Interviewer: The target is a PTS EIIB type-4 domain-containing protein: MSVKNLVFTRIDDRLIHGQVMTAWIHQFPECAHIMVVDDQVSRDPFMTKMFQLLLPEGTSIETLSVEDAAPKLKEGLPKQTILLVKFPLTIQRLVDAGVDIDFVNIGGMGMSAGRQRFYKNISASPAEREILKELVSKGIKVEIRIVPANNAVSVEGLLRK

The starting design is an 86-residue minibinder: GSEYERLIDLMVEVVMMKVKSKKHREVFYKQLRKLVDKKRKGGKINRKLLEKELDKAEEVKKLEKEGDEEGIEKVLEELEKLVDMQ

Backbone model:
Amino acid sequence: MSVKNLVFTRIDDRLIHGQVMTAWIHQFPECAHIMVVDDQVSRDPFMTKMFQLLLPEGTSIETLSVEDAAPKLKEGLPKQTILLVKFPLTIQRLVDAGVDIDFVNIGGMGMSAGRQRFYKNISASPAEREILKELVSKGIKVEIRIVPANNAVSVEGLLRK
Amino acid sequence: GSEYERLIDLMVEVVMMKVKSKKHREVFYKQLRKLVDKKRKGGKINRKLLEKELDKAEEVKKLEKEGDEEGIEKVLEELEKLVDMQ
């Protein structure tokens, strides 16, 4: 069973940035809520205040730990929601907690220590590649698509050598 | 356009991930609010001032890594003046 009212799940190491996030929100005209799941960000209410400033008026946002987000996602969401996380590990933790995520967009995974180029501007560590393999093996559709105008690229196809 | 978005993203990155001082974070929030409010009212963001604001935000990022609190205070005062000139 997919998560009720979860319309889009995105991995982006910057979470919310500018025009890219606004473009994605516009793809979901009935969506007015953003759920950010990150244990560190959820402990800092100032981060939520900053993110709220960057979102269109009328769009609400909450930031939650994995522990707090998982039961909400399993119960189902009261309104259409975009889920944002920084890392593939966060998606894995939600799935391991029983959240029935069936689709993941990869929008931002920049080069950093321990990561290697995976596809164009998307980089992943060996551990992150194994997480992506696991998500795909569970039947989760994982696609790279930075902006709505891009064609989606299947991560399953990229993981085959 | 893209310079404005880049400044906003950089300021969020620098302040929210690097700057721990509640006072410094509030200064950044106030400056972002001024820029966002001006843009939402249809005001034009001056490109030359925007470039200087970007330079100051990068400087705060560097000073935070060095732990230079006095330097951060000075650069934030300069950023505030630049944003007020917008």

Where do they meet?

Designer: The target offers a largely hydrophobic helical surface, including Phe46, Met47, Met50 and Leu53, bordered by loops carrying Arg14, His17, Gly18 and Asp44. The binder lays its first two helices against it. All structures and binding effects here are computed, and none is measured. Each candidate is compared with the reference, the best design so far.

Interviewer: What does Arg25→Thr do in the binder's second helix?

Designer: Predicted affinity falls sharply. Arg25 forms a salt bridge with target Asp44 and rests against Phe46, while the threonine candidate cannot be placed reliably. A short, neutral side chain probably supplies neither the reach nor the charge.

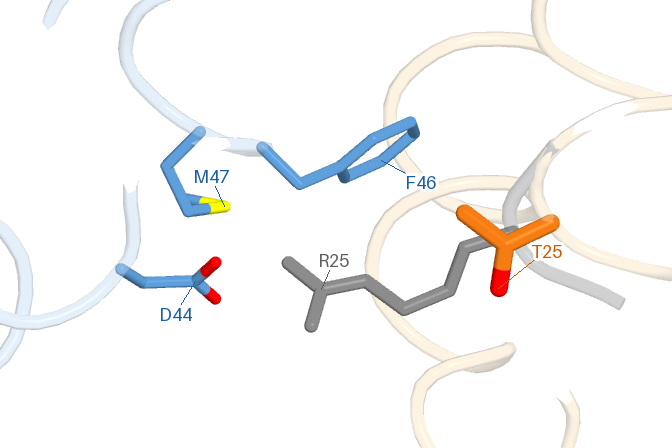
Arg25→Thr, with the old side chain gray, the new one orange, and target Asp44, Phe46 and Met47 blue. These views use one predicted model apiece and draw its polar contacts as dashes; the discussion ignores those that don't recur across predictions.

Interviewer: And Met17→Leu together with Val36→Asn?

Designer: The calculation strongly disfavors the pair. Binder Met17, in a loop, has no stable target contact, but Val36 in the second helix touches target Leu53. No dependable binding arrangement remains. A polar amide may suit that leucine poorly, though the edits are not separated.

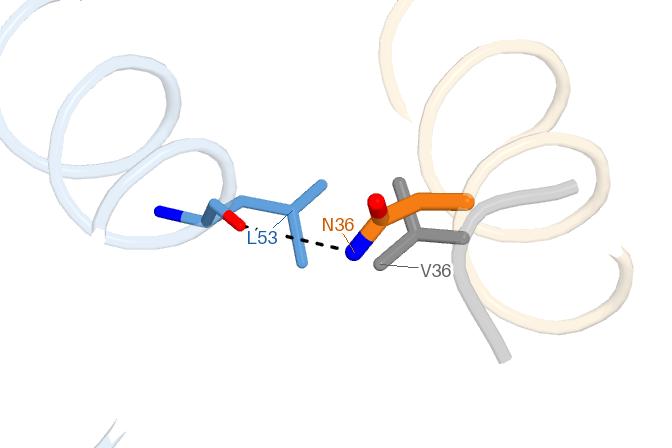
Val36→Asn beside target Leu53.

Interviewer: What about Glu5→Leu in the first helix?

Designer: Predicted affinity is essentially unchanged, so the reference stays. Glutamate lies against target Gly18 and Gln19, and leucine keeps only Gln19. The charge seems to matter little here.

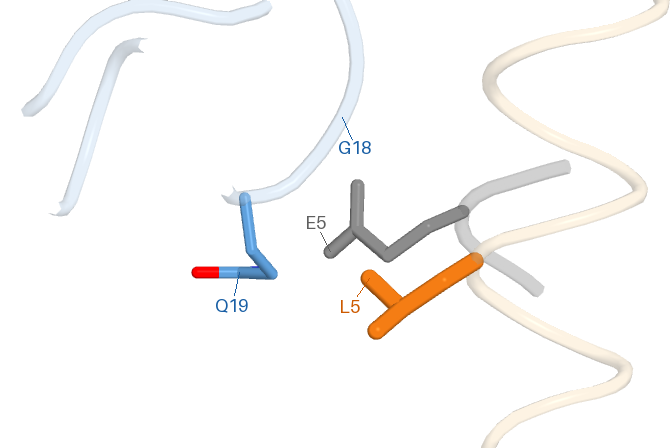
Glu5→Leu with target Gly18 and Gln19.

Interviewer: How does Val36→Ser fare alone?

Designer: It is much less likely to bind, by the model. Where valine meets target Leu53, serine offers little hydrophobic surface, and the complex becomes uncertain. This suggests that the earlier asparagine could have been harmful by itself.

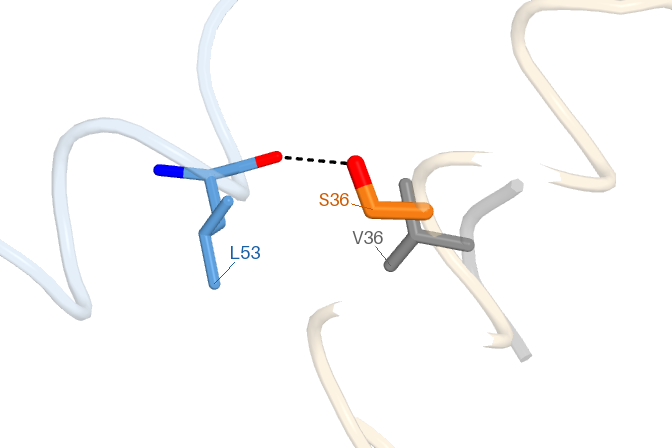
Val36→Ser next to target Leu53.

Interviewer: What happens with Val15→Ser and Leu32→Val?

Designer: Predicted affinity rises, and this becomes the reference. In the first helix, Ser15 meets target Phe46, whereas valine had no consistent partner. In the second, Val32 keeps leucine's contact with target Met50 and adds Leu53, which binder Val36 lets go. Smaller side chains may let the helices settle differently, but this candidate cannot divide the credit.

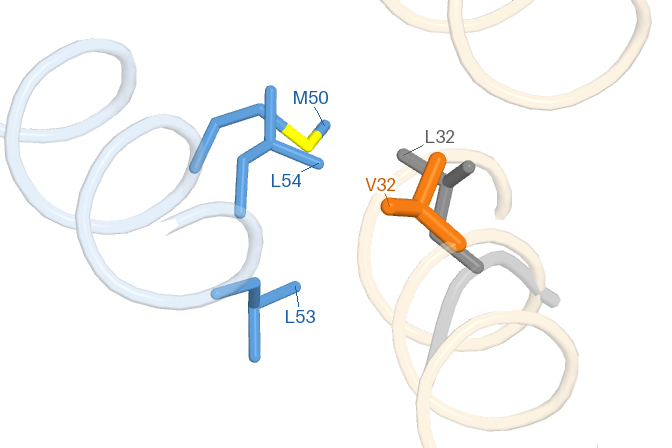
Leu32→Val among target Met50, Leu53 and Leu54.

Interviewer: And Val12→Glu, in the first helix?

Designer: Predicted affinity decreases greatly. Valine sits against target Met50 and Leu54. Glutamate instead pairs with target Arg14 and touches His17. The binder shifts, its Glu5 losing target Gln19 and its Asp9 losing both His17 and a hydrogen bond to the Gly18 backbone. The new salt bridge apparently cannot repay those losses.

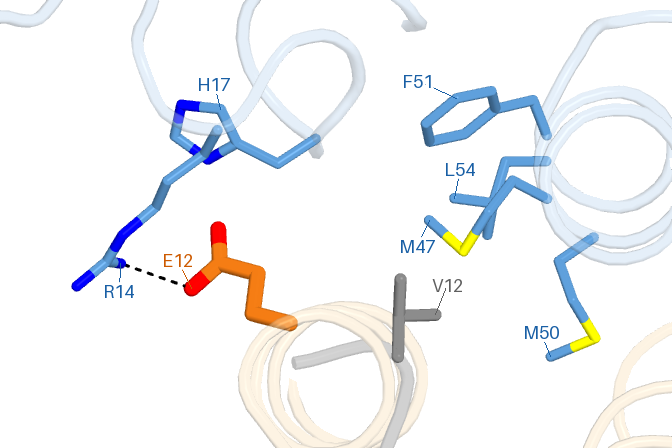
Val12→Glu with target Arg14, His17, Met50 and Leu54 among the residues drawn.

Interviewer: What does Arg33→Lys give?

Designer: The calculation favors it, and it is carried forward. Both side chains reach from the second helix to target Leu53, and both are positive, so the contacts do not explain the gain.

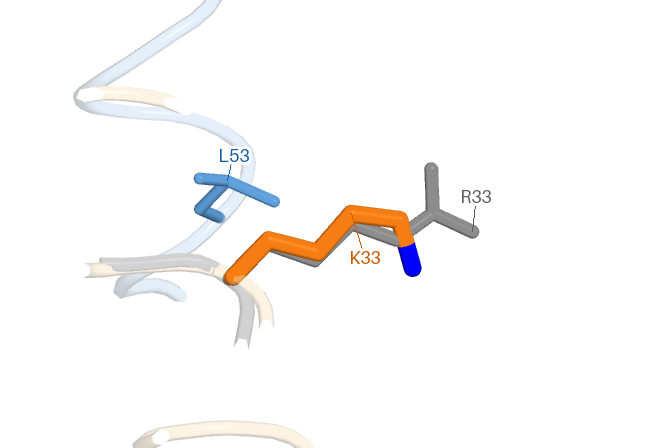
Arg33→Lys alongside target Leu53.

Interviewer: How about Arg25→Trp?

Designer: Predicted affinity falls steeply. Tryptophan keeps target Phe46 and adds Lys49, but gives up the Asp44 salt bridge. Binder Lys20 picks up that aspartate and Ile8 reaches target Leu54, while binder Asp9 and Val12 lose target His17 and Met50, respectively. With both a small and a large neutral replacement disfavored, arginine's charge and reach look important.

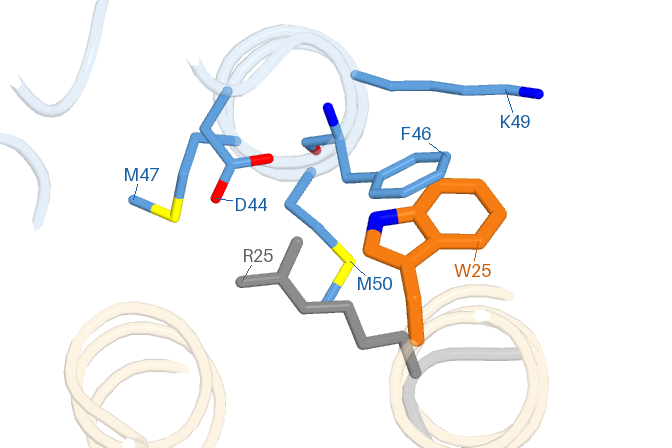
Arg25→Trp near target Asp44, Phe46, Met47, Lys49 and Met50.

Interviewer: And Gly1→Asp with Ser15→Val?

Designer: This candidate is less likely to bind, by the model. Binder position 1 has no steady partner either way. The restored valine touches target Phe46, Met47 and Met50, where serine touches only Phe46, and binder Glu26 gains Phe46 too. Extra contacts evidently need not help, and these leave the decline unexplained.

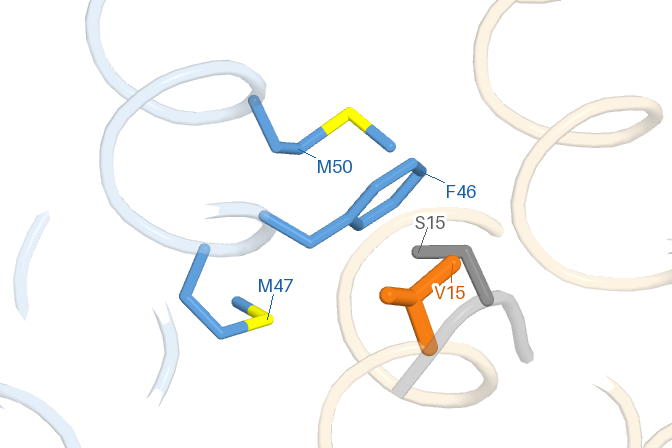
Ser15→Val facing target Phe46, Met47 and Met50.

Interviewer: What follows from Arg40→Leu in the second helix?

Designer: A large decrease in predicted affinity. Arginine donates hydrogen bonds to the backbone of target Leu53 and Leu55, where the target helix ends. Leucine's side chain cannot do that and finds no lasting contact, and the binder sits differently. Those bonds probably help fix its orientation.

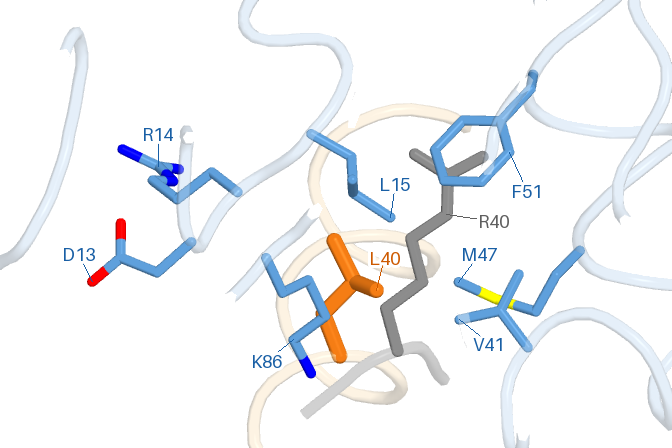
Arg40→Leu, with the old binder laid onto the new pose, near target residues including Asp13, Arg14, Leu15 and Phe51.

Interviewer: What about Tyr29→Asp, in the same helix?

Designer: It is heavily disfavored by the calculation. Tyrosine spans target Phe46, Lys49, Met50 and Leu53, and with aspartate no convincing complex emerges. The likely cost is replacing a broad ring with a small charged group against a mostly nonpolar surface.

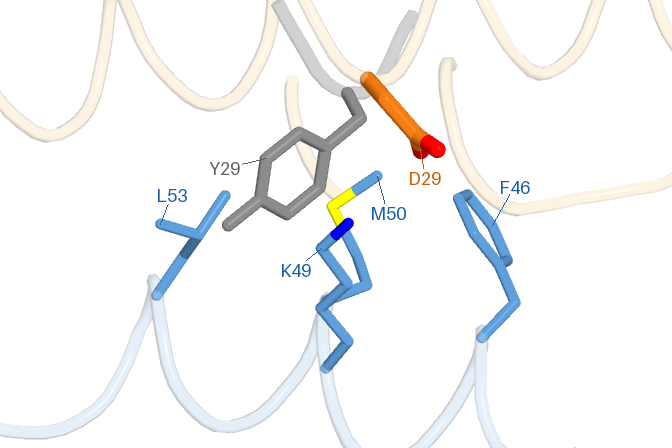
Tyr29→Asp, laid onto the earlier design's pose, with target Phe46, Lys49, Met50 and Leu53.

Interviewer: And Ser15→Val combined with Val32→Ile?

Designer: Predicted affinity decreases. Binder position 15 trades target Phe46 for Met50, while isoleucine keeps valine's contacts with target Met50 and Leu53. Both candidates that restore Val15 lose ground, which hints that serine is preferred, although each carries another edit.

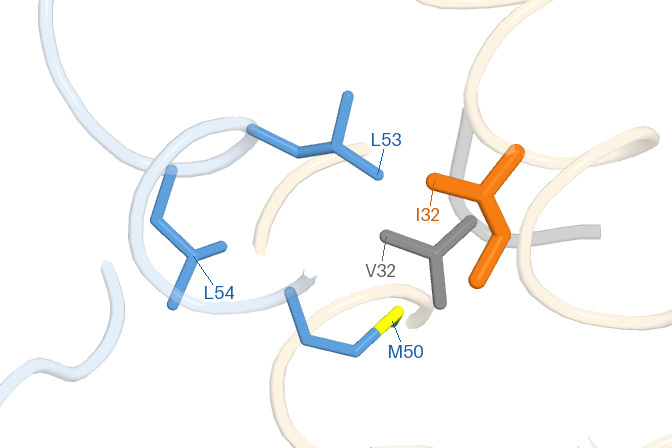
Val32→Ile beside target Met50, Leu53 and Leu54.

Interviewer: How do Ser15→Asp and Tyr29→Asn fare together?

Designer: By the model, binding is far less likely. Both original residues touch target Phe46, and the candidate has no trustworthy placement. Losing the ring again could be enough, but a new charge near that phenylalanine may contribute.

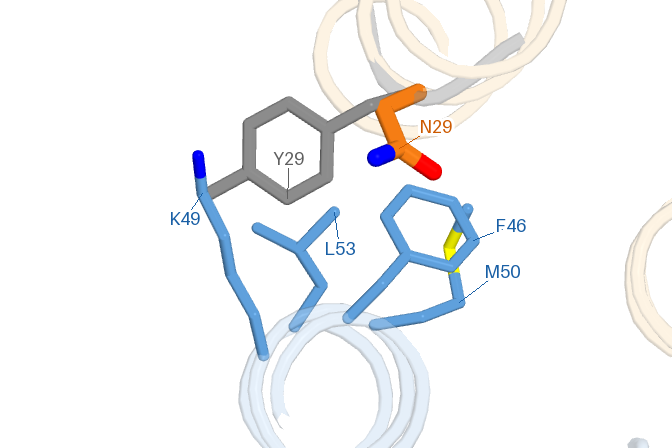
Tyr29→Asn, laid onto the earlier design's pose, with target Phe46, Lys49, Met50 and Leu53.

Interviewer: What about Val19→Gly with Glu77→Lys?

Designer: Predicted affinity increases, and both edits join the reference. Binder position 19 is in a loop and 77 is in the fourth helix. Neither engages the target steadily before or after, so the contacts offer no explanation. Loop flexibility or overall charge might be involved.

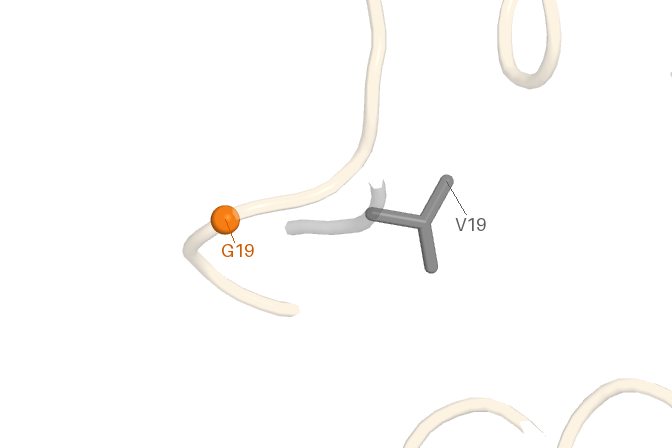
Val19→Gly, with the old binder laid onto the new pose and no target residue close enough to draw.

Interviewer: And Asp9→Thr in the first helix?

Designer: Predicted affinity holds about level, and Asp9 stays. In the reference it forms a salt bridge with target Arg14, touches His17 and hydrogen-bonds to the Gly18 backbone. Threonine simply rests against Arg14 and His17, so those polar bonds appear replaceable.

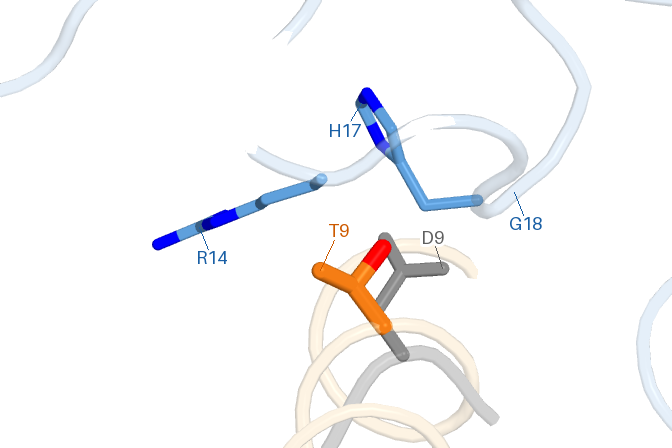
Asp9→Thr with target Arg14, His17 and Gly18.

Interviewer: What if Asp9→Thr comes with Lys33→Phe?

Designer: Then predicted affinity falls a long way. The model cannot settle on a complex, leaving the contacts with the target's Arg14 loop and Leu53 in doubt. Since threonine alone is tolerated, suspicion rests on phenylalanine or the combination. A rigid ring may fit poorly where flexible lysine or arginine serves.

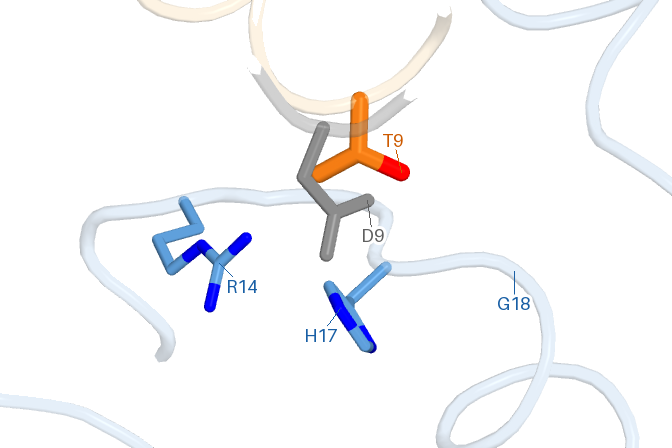
Asp9→Thr in the paired candidate, near target Arg14, His17 and Gly18.

Interviewer: How about Glu26→Leu and Tyr29→Trp, both in the second helix?

Designer: The calculation disfavors them by a wide margin. Glu26 forms a salt bridge with target Lys49, whereas leucine only grazes Lys49 and Phe46. Tryptophan keeps all of tyrosine's partners, and binder Ile8 and Val36 gain target Leu54 and Leu53, respectively. The lost charge pair, the bulkier ring or both could be responsible.

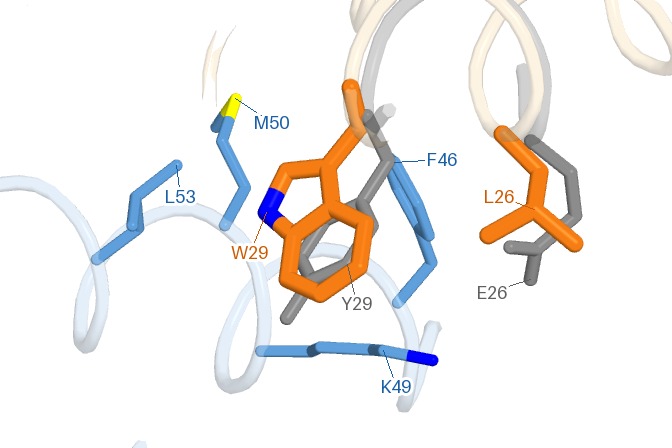
Tyr29→Trp and Glu26→Leu against target Phe46, Lys49, Met50 and Leu53.

Interviewer: And Leu54→Ile, in the binder's third helix?

Designer: Predicted affinity rises, and the edit is kept. Neither side chain has a steady target contact, but binder Val12 picks up the target's own Leu54 again. A packing adjustment within the binder may be passed on to the interface.

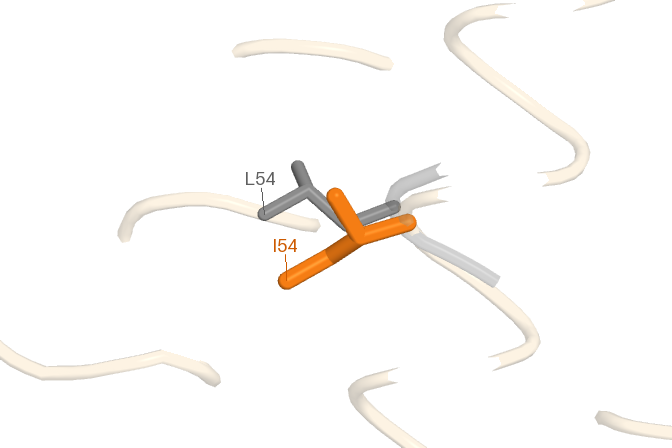
Binder Leu54→Ile, with no target residue near enough to draw.

Interviewer: Which design comes out best overall?

Designer: The one carrying Val15→Ser, Val19→Gly, Leu32→Val, Arg33→Lys, Leu54→Ile and Glu77→Lys. Its predicted affinity is far above that of the starting design, and its interface is modelled with confidence.

Its sequence is: GSEYERLIDLMVEVSMMKGKSKKHREVFYKQVKKLVDKKRKGGKINRKLLEKEIDKAEEVKKLEKEGDEEGIEKVLKELEKLVDMQ

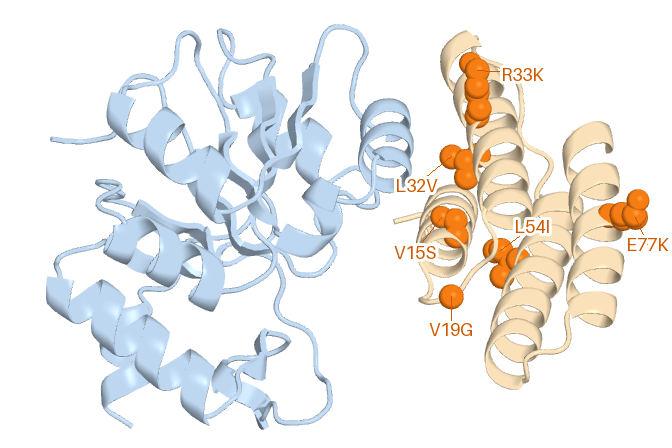
The final complex, with the target pale blue, the binder pale orange, and side chains that differ from the start as orange spheres.

Interviewer: What does this target want from a binder?

Designer: The predictions favor a hydrophobic centre held by polar anchors. Binder Tyr29 lays its ring across the target helix, while Val12, Met16 and Val32 cover target Met50 and its neighbors. At the edges, binder Arg25 pairs with target Asp44, and Arg40 bonds to the backbone of target Leu53 and Leu55. Lysine is preferred to arginine at binder position 33. A small Ser15, and Glu26 opposite target Lys49, also look useful, though that evidence comes from paired edits. Binder positions 5 and 9 tolerate leucine and threonine, respectively.

The predictions argue against removing either anchoring arginine, putting an acidic residue at binder position 12 or 29, or, at least in the starting design, making position 36 polar. They also give no support to adding bulky rings, since every candidate that introduces tryptophan or phenylalanine is strongly disfavored, even when it gains contacts.